# Nanobody edits against a Tudor domain-containing protein from Rudanella

Target sequence: MRQAITRDQLFEGAVVLYDGQERYTAIVQSVGKEQVCLLDIYGFCEERSTYSELRPCAISHYTLCRLGFRETEPLSTCYTMVLQTGRRPVSLYRKDRVWVLQIEANVVYVESLHQLQLVIWSLTGVMLKPMPAQPELEDDLINY

Starting nanobody, numbered sequentially rather than by an antibody scheme: EVQLVESGGGLVQAGGSLRLSCVASGITIKRRALAWYRQPPGNERDWVATIDNTKTYYADSVKGRFTVSRDNAKNTLYLQMNSLEPEDTATYYCWDEYKQIWGQGTLVTVSS

A model of the two together, with the target as the first chain:
Amino acid sequence: MRQAITRDQLFEGAVVLYDGQERYTAIVQSVGKEQVCLLDIYGFCEERSTYSELRPCAISHYTLCRLGFRETEPLSTCYTMVLQTGRRPVSLYRKDRVWVLQIEANVVYVESLHQLQLVIWSLTGVMLKPMPAQPELEDDLINY
Amino acid sequence: EVQLVESGGGLVQAGGSLRLSCVASGITIKRRALAWYRQPPGNERDWVATIDNTKTYYADSVKGRFTVSRDNAKNTLYLQMNSLEPEDTATYYCWDEYKQIWGQGTLVTVSS
Repeated sequence: MRQAITRDQLFEGAVVLYDGQERYTAIVQSVGKEQVCLLDIYGFCEERSTYSELRPCAISHYTLCRLGFRETEPLSTCYTMVLQTGRRPVSLYRKDRVWVLQIEANVVYVESLHQLQLVIWSLTGVMLKPMPAQPELEDDLINY
Repeated sequence: EVQLVESGGGLVQAGGSLRLSCVASGITIKRRALAWYRQPPGNERDWVATIDNTKTYYADSVKGRFTVSRDNAKNTLYLQMNSLEPEDTATYYCWDEYKQIWGQGTLVTVSS
């Protein structure tokens, strides 16, 4: 049903599901010829995986927020953000069991988080990467 | 095997309260991003609340009425639902972001 992830779909910062000896949501750290280096989405576990062990990651409230999206009133299924470059608004909403991405006149259906990242990059030149899981947000006065 | 099992749903009058539970097995919920979603009859599954480590987040439609929390000792996620309205009628699911798994759901029916 879902398309397999191929090497040309992966990039540093892609959010994927690692489904090898363990199963967890991960962020691609580097893409090699034979292997992909991963860090879990919380930043604790590193892994080297093959491409065949990677699956598309579901779009969810948590992963969208990690990419900079925010839920928009009145619908809990509509998310928006403004890209830092060009201040271009981006809308993503759930309709008829599909995710619909809208950037200006462009309307694109997406099924997974890494595909969402790729489409936004291809339309805007901006590669969205997940923000750090917690350190700055847990400490109000983090100054290094 | 990793499982999430919701319970606590039922029939309640408008203005009433319910507490939902989601018991996890095969994983620990400590410091995990966990969420509640709901699916109203004939509609899409909508986000309700998330607990991420110590921080909580709520959909605008439930802010001030619902509270998400966890008990690490019981490996259980809770959703306290107060001032229930008929539009809160839905099947409620818990979700683990890390493993990408859903529970089976528990039905909440709010009558007027």

All structures and outcomes here are computed, not measured, with each effect inferred by comparing modelled interfaces.

## Design 1

In the binder's CDR3, E97 hydrogen-bonds to target S60 and T25 and rests against Y62 and T63. What does E97M do?

Prediction: It binds much more weakly. Methionine cannot replace the S60 hydrogen bond, a likely cause. The pose shifts, and binder E44 loses its salt bridge with target R94.

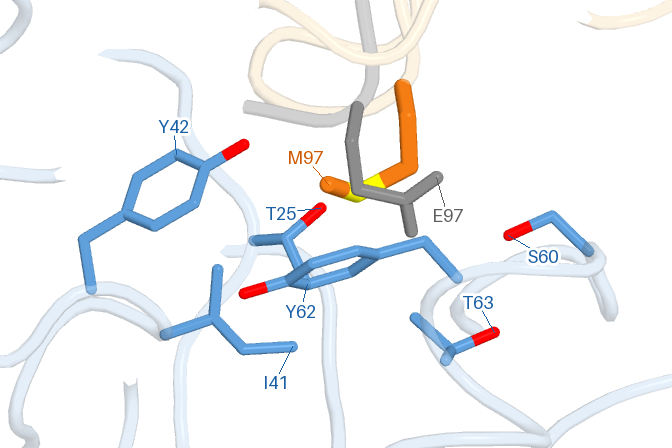
E97M near target T25, S60 and Y62, with the old side chain gray, the new orange and target residues blue. Each close-up shows one of several predicted models, with close polar atoms joined by dashes; the text goes by what most predictions agree on, which may be fewer bonds.

## Design 2

Binder N53 hydrogen-bonds to target Q134, K55 has no steady partner, W95 grazes S60, and Y98 engages Y24, T25, D40 and Y42. How do N53H, K55I, W95N and Y98H fare together?

Prediction: Affinity is far lower. No reliable pose emerges, and no single edit can be blamed.

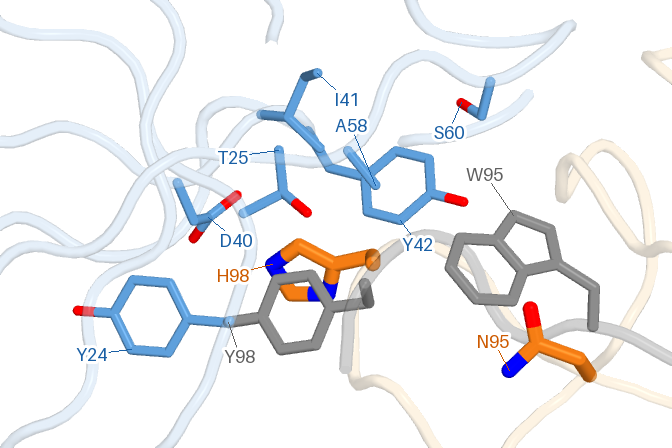
Y98H and W95N near target Y24, D40 and S60.

## Design 3

CDR1's A33 lies against target Y42 and Y62. What if A33D accompanies K55M, W95A and Y98S?

Prediction: This is a much weaker binder, with no dependable placement. Burying a charge or losing aromatic packing could each contribute.

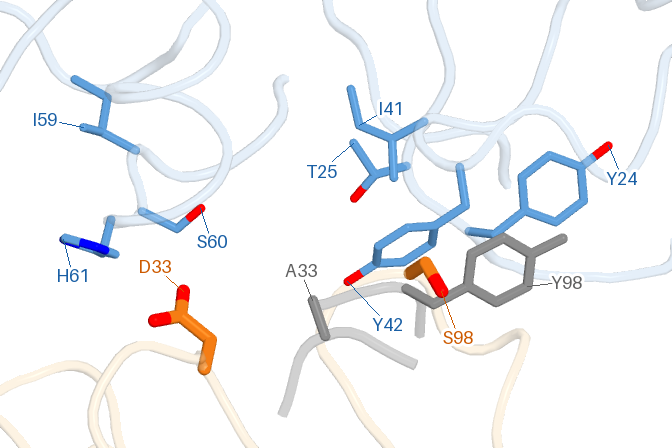
Y98S and A33D near target Y24, Y42 and H61.

## Design 4

The binder's Y98 side chain nestles among target Y24, D40 and Y42, hydrogen-bonding to D40. What about Y98G alone?

Prediction: The design binds more weakly. Backbone pairing with target T25 survives, so the missing ring and hydroxyl probably explain the loss.

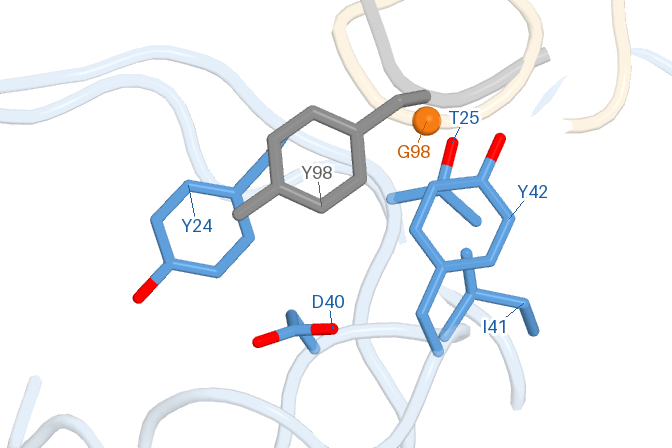
Y98G near target Y24, T25, D40 and Y42.

## Design 5

CDR2's T50 only brushes target H61. How does T50R compare?

Prediction: Affinity falls sharply. Arginine meets H61 and forms a salt bridge with target E71, but binder A33 loses Y42 and Y62. The long side chain may push CDR1 off these tyrosines.

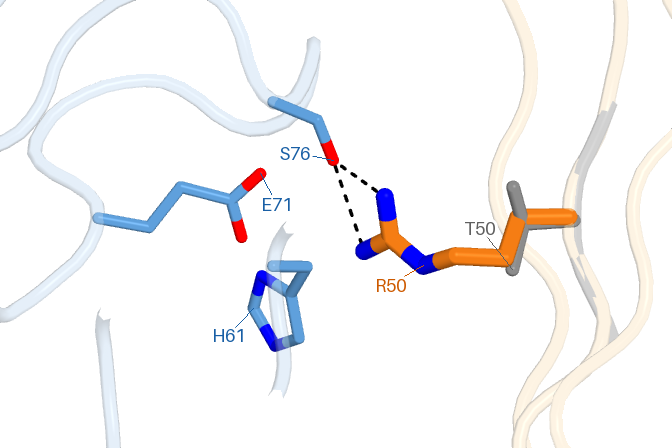
T50R near target H61 and E71, with the old binder laid onto the new pose.

## Design 6

Binder R31, R32 and D52 lightly touch target F44, Y42 and Y62/Q134, respectively, while Q100 engages L17, R23, C57 and A58. What follows from R31M, R32N, D52N and Q100N?

Prediction: Binding is far weaker. The model cannot settle on a pose, leaving the cause unresolved.

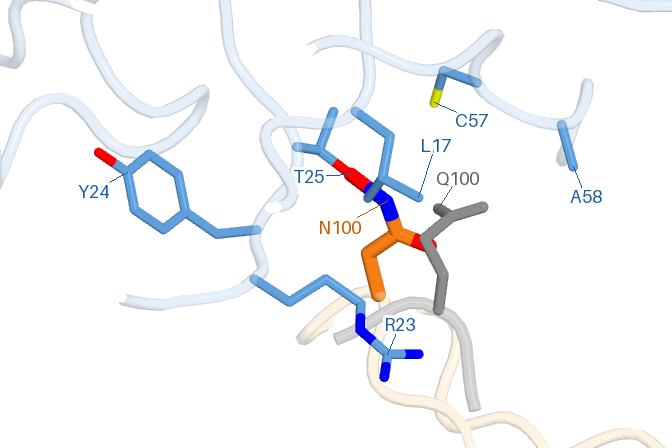
Q100N near target L17, R23, C57 and A58.

## Design 7

CDR2's N53 touches and hydrogen-bonds to target Q134. What does N53R do?

Prediction: The design binds more tightly and becomes the baseline. Arginine forms a salt bridge with target E136, so its reach and positive charge appear to suit this loop.

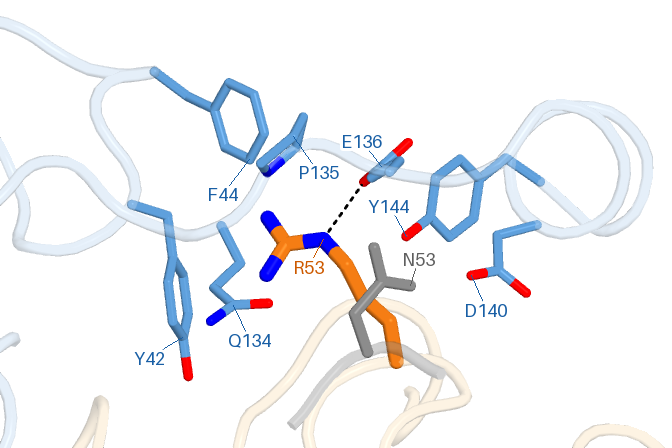
N53R near target Q134, P135 and E136.

## Design 8

In CDR1, R32 makes only glancing contact with target Y42. What about R32K?

Prediction: Affinity is higher, and the edit joins the baseline. The slimmer lysine lies against Y42, perhaps fitting the ring better. Binder R31 also gains a salt bridge with target E136.

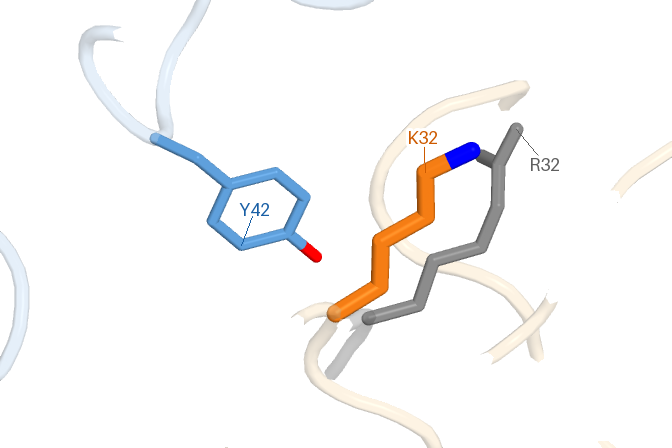
R32K beside target Y42.

## Design 9

Binder K30 has no steady contact, E97 bonds to target S60, Y98 to D40, and K99 to R23's backbone. How do K30A, E97D, Y98N and K99H fare?

Prediction: The result is a weaker binder. D97 preserves glutamate's contacts and H99 still bonds to R23, but N98 loses D40. That loss is a plausible cause, though it is not isolated.

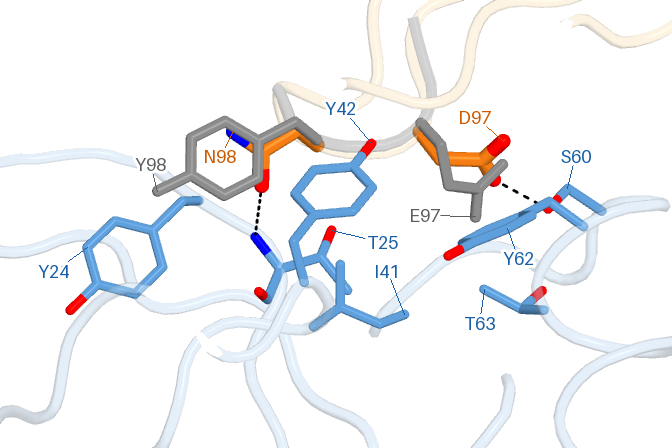
Y98N and E97D near target Y24, T25 and S60.

## Design 10

CDR2's D52 now rests against target Q134. What does D52Y do?

Prediction: It binds much more weakly. Tyrosine settles against target Y42 and Y62, while binder R31 loses F44 and binder Y57 loses Q134. Replacing the compact acid seems to disturb neighbouring contacts.

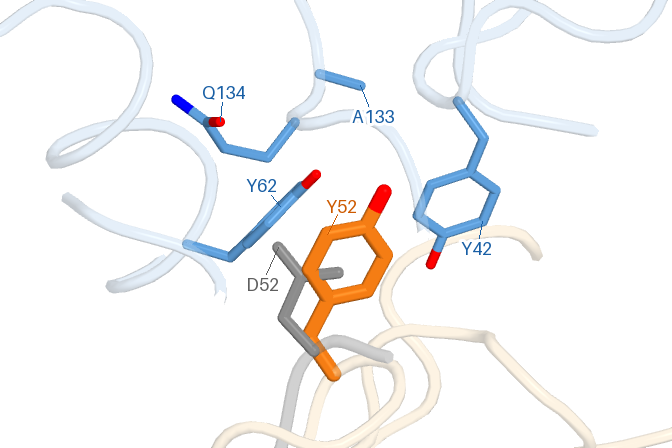
D52Y near target Y42, Y62 and Q134.

## Design 11

Binder K30 and L34 lack steady contacts, T54 touches target L137, and K55 now touches Q134. What happens with K30S, L34M, T54S and K55R?

Prediction: This is a stronger binder, and all four edits enter the baseline. R55 spans target Q134 and L137 and hydrogen-bonds to P135's backbone. S54 only skims L137, S30 and M34 have no steady partners, and R31 loses its salt bridge. R55 may drive the gain, but is not tested alone.

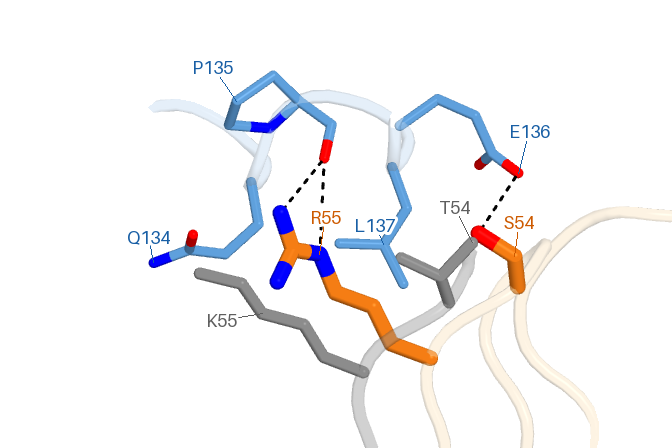
K55R and T54S near target Q134, P135 and L137.

## Design 12

In this baseline, binder D52 touches and hydrogen-bonds to target Y42. How does D52E compare?

Prediction: Affinity is lower. Glutamate bonds to target Y62 instead, suggesting that length matters even when charge is preserved.

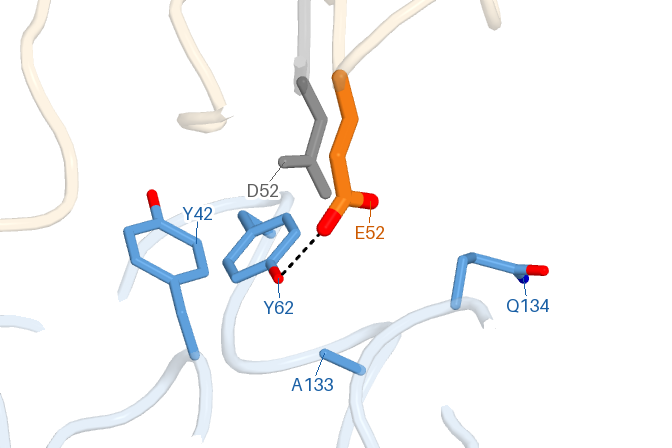
D52E near target Y42 and Y62.

## Design 13

Binder K32 lies against target Y42 and F44, R53 pairs with E136, E97 bonds to S60, and Y98 to D40. What follows from K32E, R53S, E97Y and Y98N?

Prediction: Binding is much weaker, and no convincing complex forms. Several contact sites change at once, so their contributions cannot be separated.

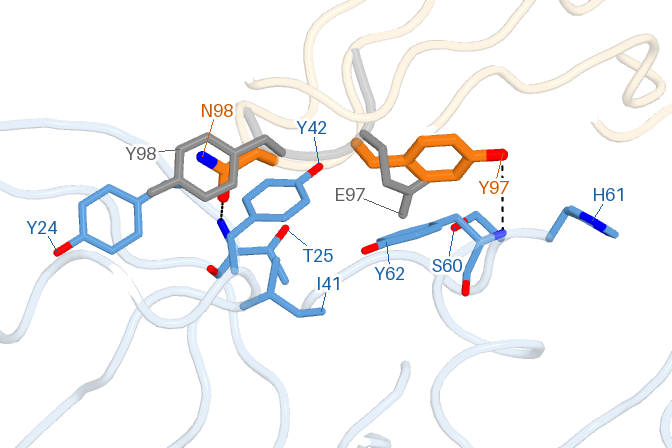
Y98N and E97Y near target Y24, Y42, S60 and Y62.

## Design 14

Binder D52 still holds target Y42. What about D52T?

Prediction: This is a far weaker binder. Threonine touches target Y62 without the Y42 bond, and binder R55 loses L137. The site seems to need aspartate's particular shape and charge.

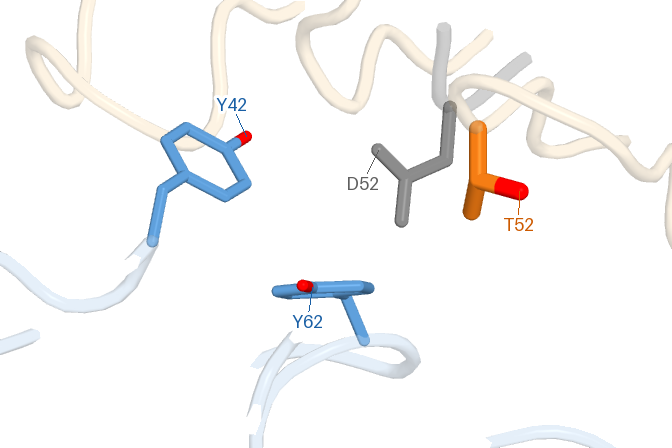
D52T near target Y42 and Y62.

## Design 15

Binder R53 touches target Y42, bonds to Q134's backbone and forms a salt bridge with E136. What does R53L do?

Prediction: The design binds more weakly. Leucine touches target E136 and D140 but cannot replace the polar bonds, a likely cause. A renewed salt bridge from binder R31 to E136 apparently does not compensate.

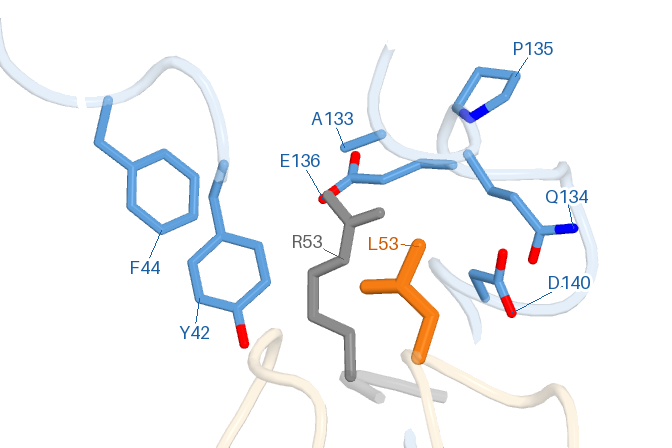
R53L near target Q134, E136 and D140.

## Design 16

Binder E97 bonds to target S60 and T25 and lies against Y62. How does E97Y fare alone?

Prediction: Affinity is far lower, with no trustworthy pose. Together with E97M, this suggests the site needs an acidic hydrogen-bond acceptor.

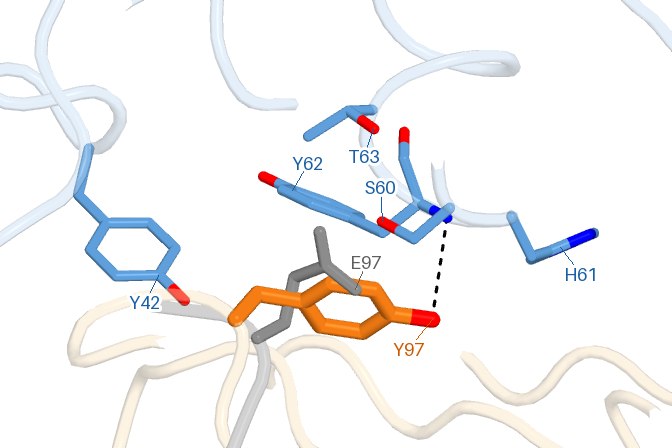
E97Y near target S60, Y62 and T63.

## What this target wants

Design 11 is the best overall, predicted to bind much more tightly than the start. It carries K30S, R32K, L34M, N53R, T54S and K55R.

Final sequence: EVQLVESGGGLVQAGGSLRLSCVASGITISRKAMAWYRQPPGNERDWVATIDRSRTYYADSVKGRFTVSRDNAKNTLYLQMNSLEPEDTATYYCWDEYKQIWGQGTLVTVSS

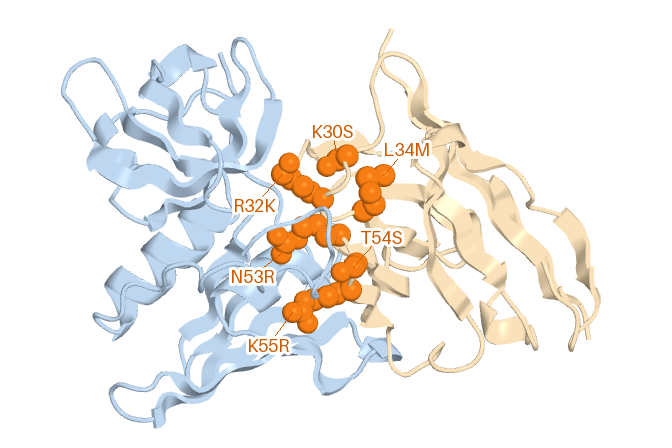
The final complex, with the target pale blue, the binder pale orange and side chains changed from the start as orange spheres.

In CDR3, the predictions favor glutamate at 97, bonding to target S60, and tyrosine at 98, lying among Y24, I41 and Y42 and bonding to D40. The loop's backbone holds target R23 and T25, while binder Q100 reaches L17, C57 and A58.

Around target Y42, they favor lysine at binder position 32 and aspartate at 52. For the target's Q134–L137 loop, they favor arginine at 53 and possibly at 55. Framework residues Y37 and W47 meet target H61, and E44 pairs with target R94, though none is tested by an edit.

The predictions argue against methionine or tyrosine at 97, removing the ring at 98, replacing D52, leucine at 53 and arginine at 50. A new contact can come with lower predicted affinity when established ones are lost.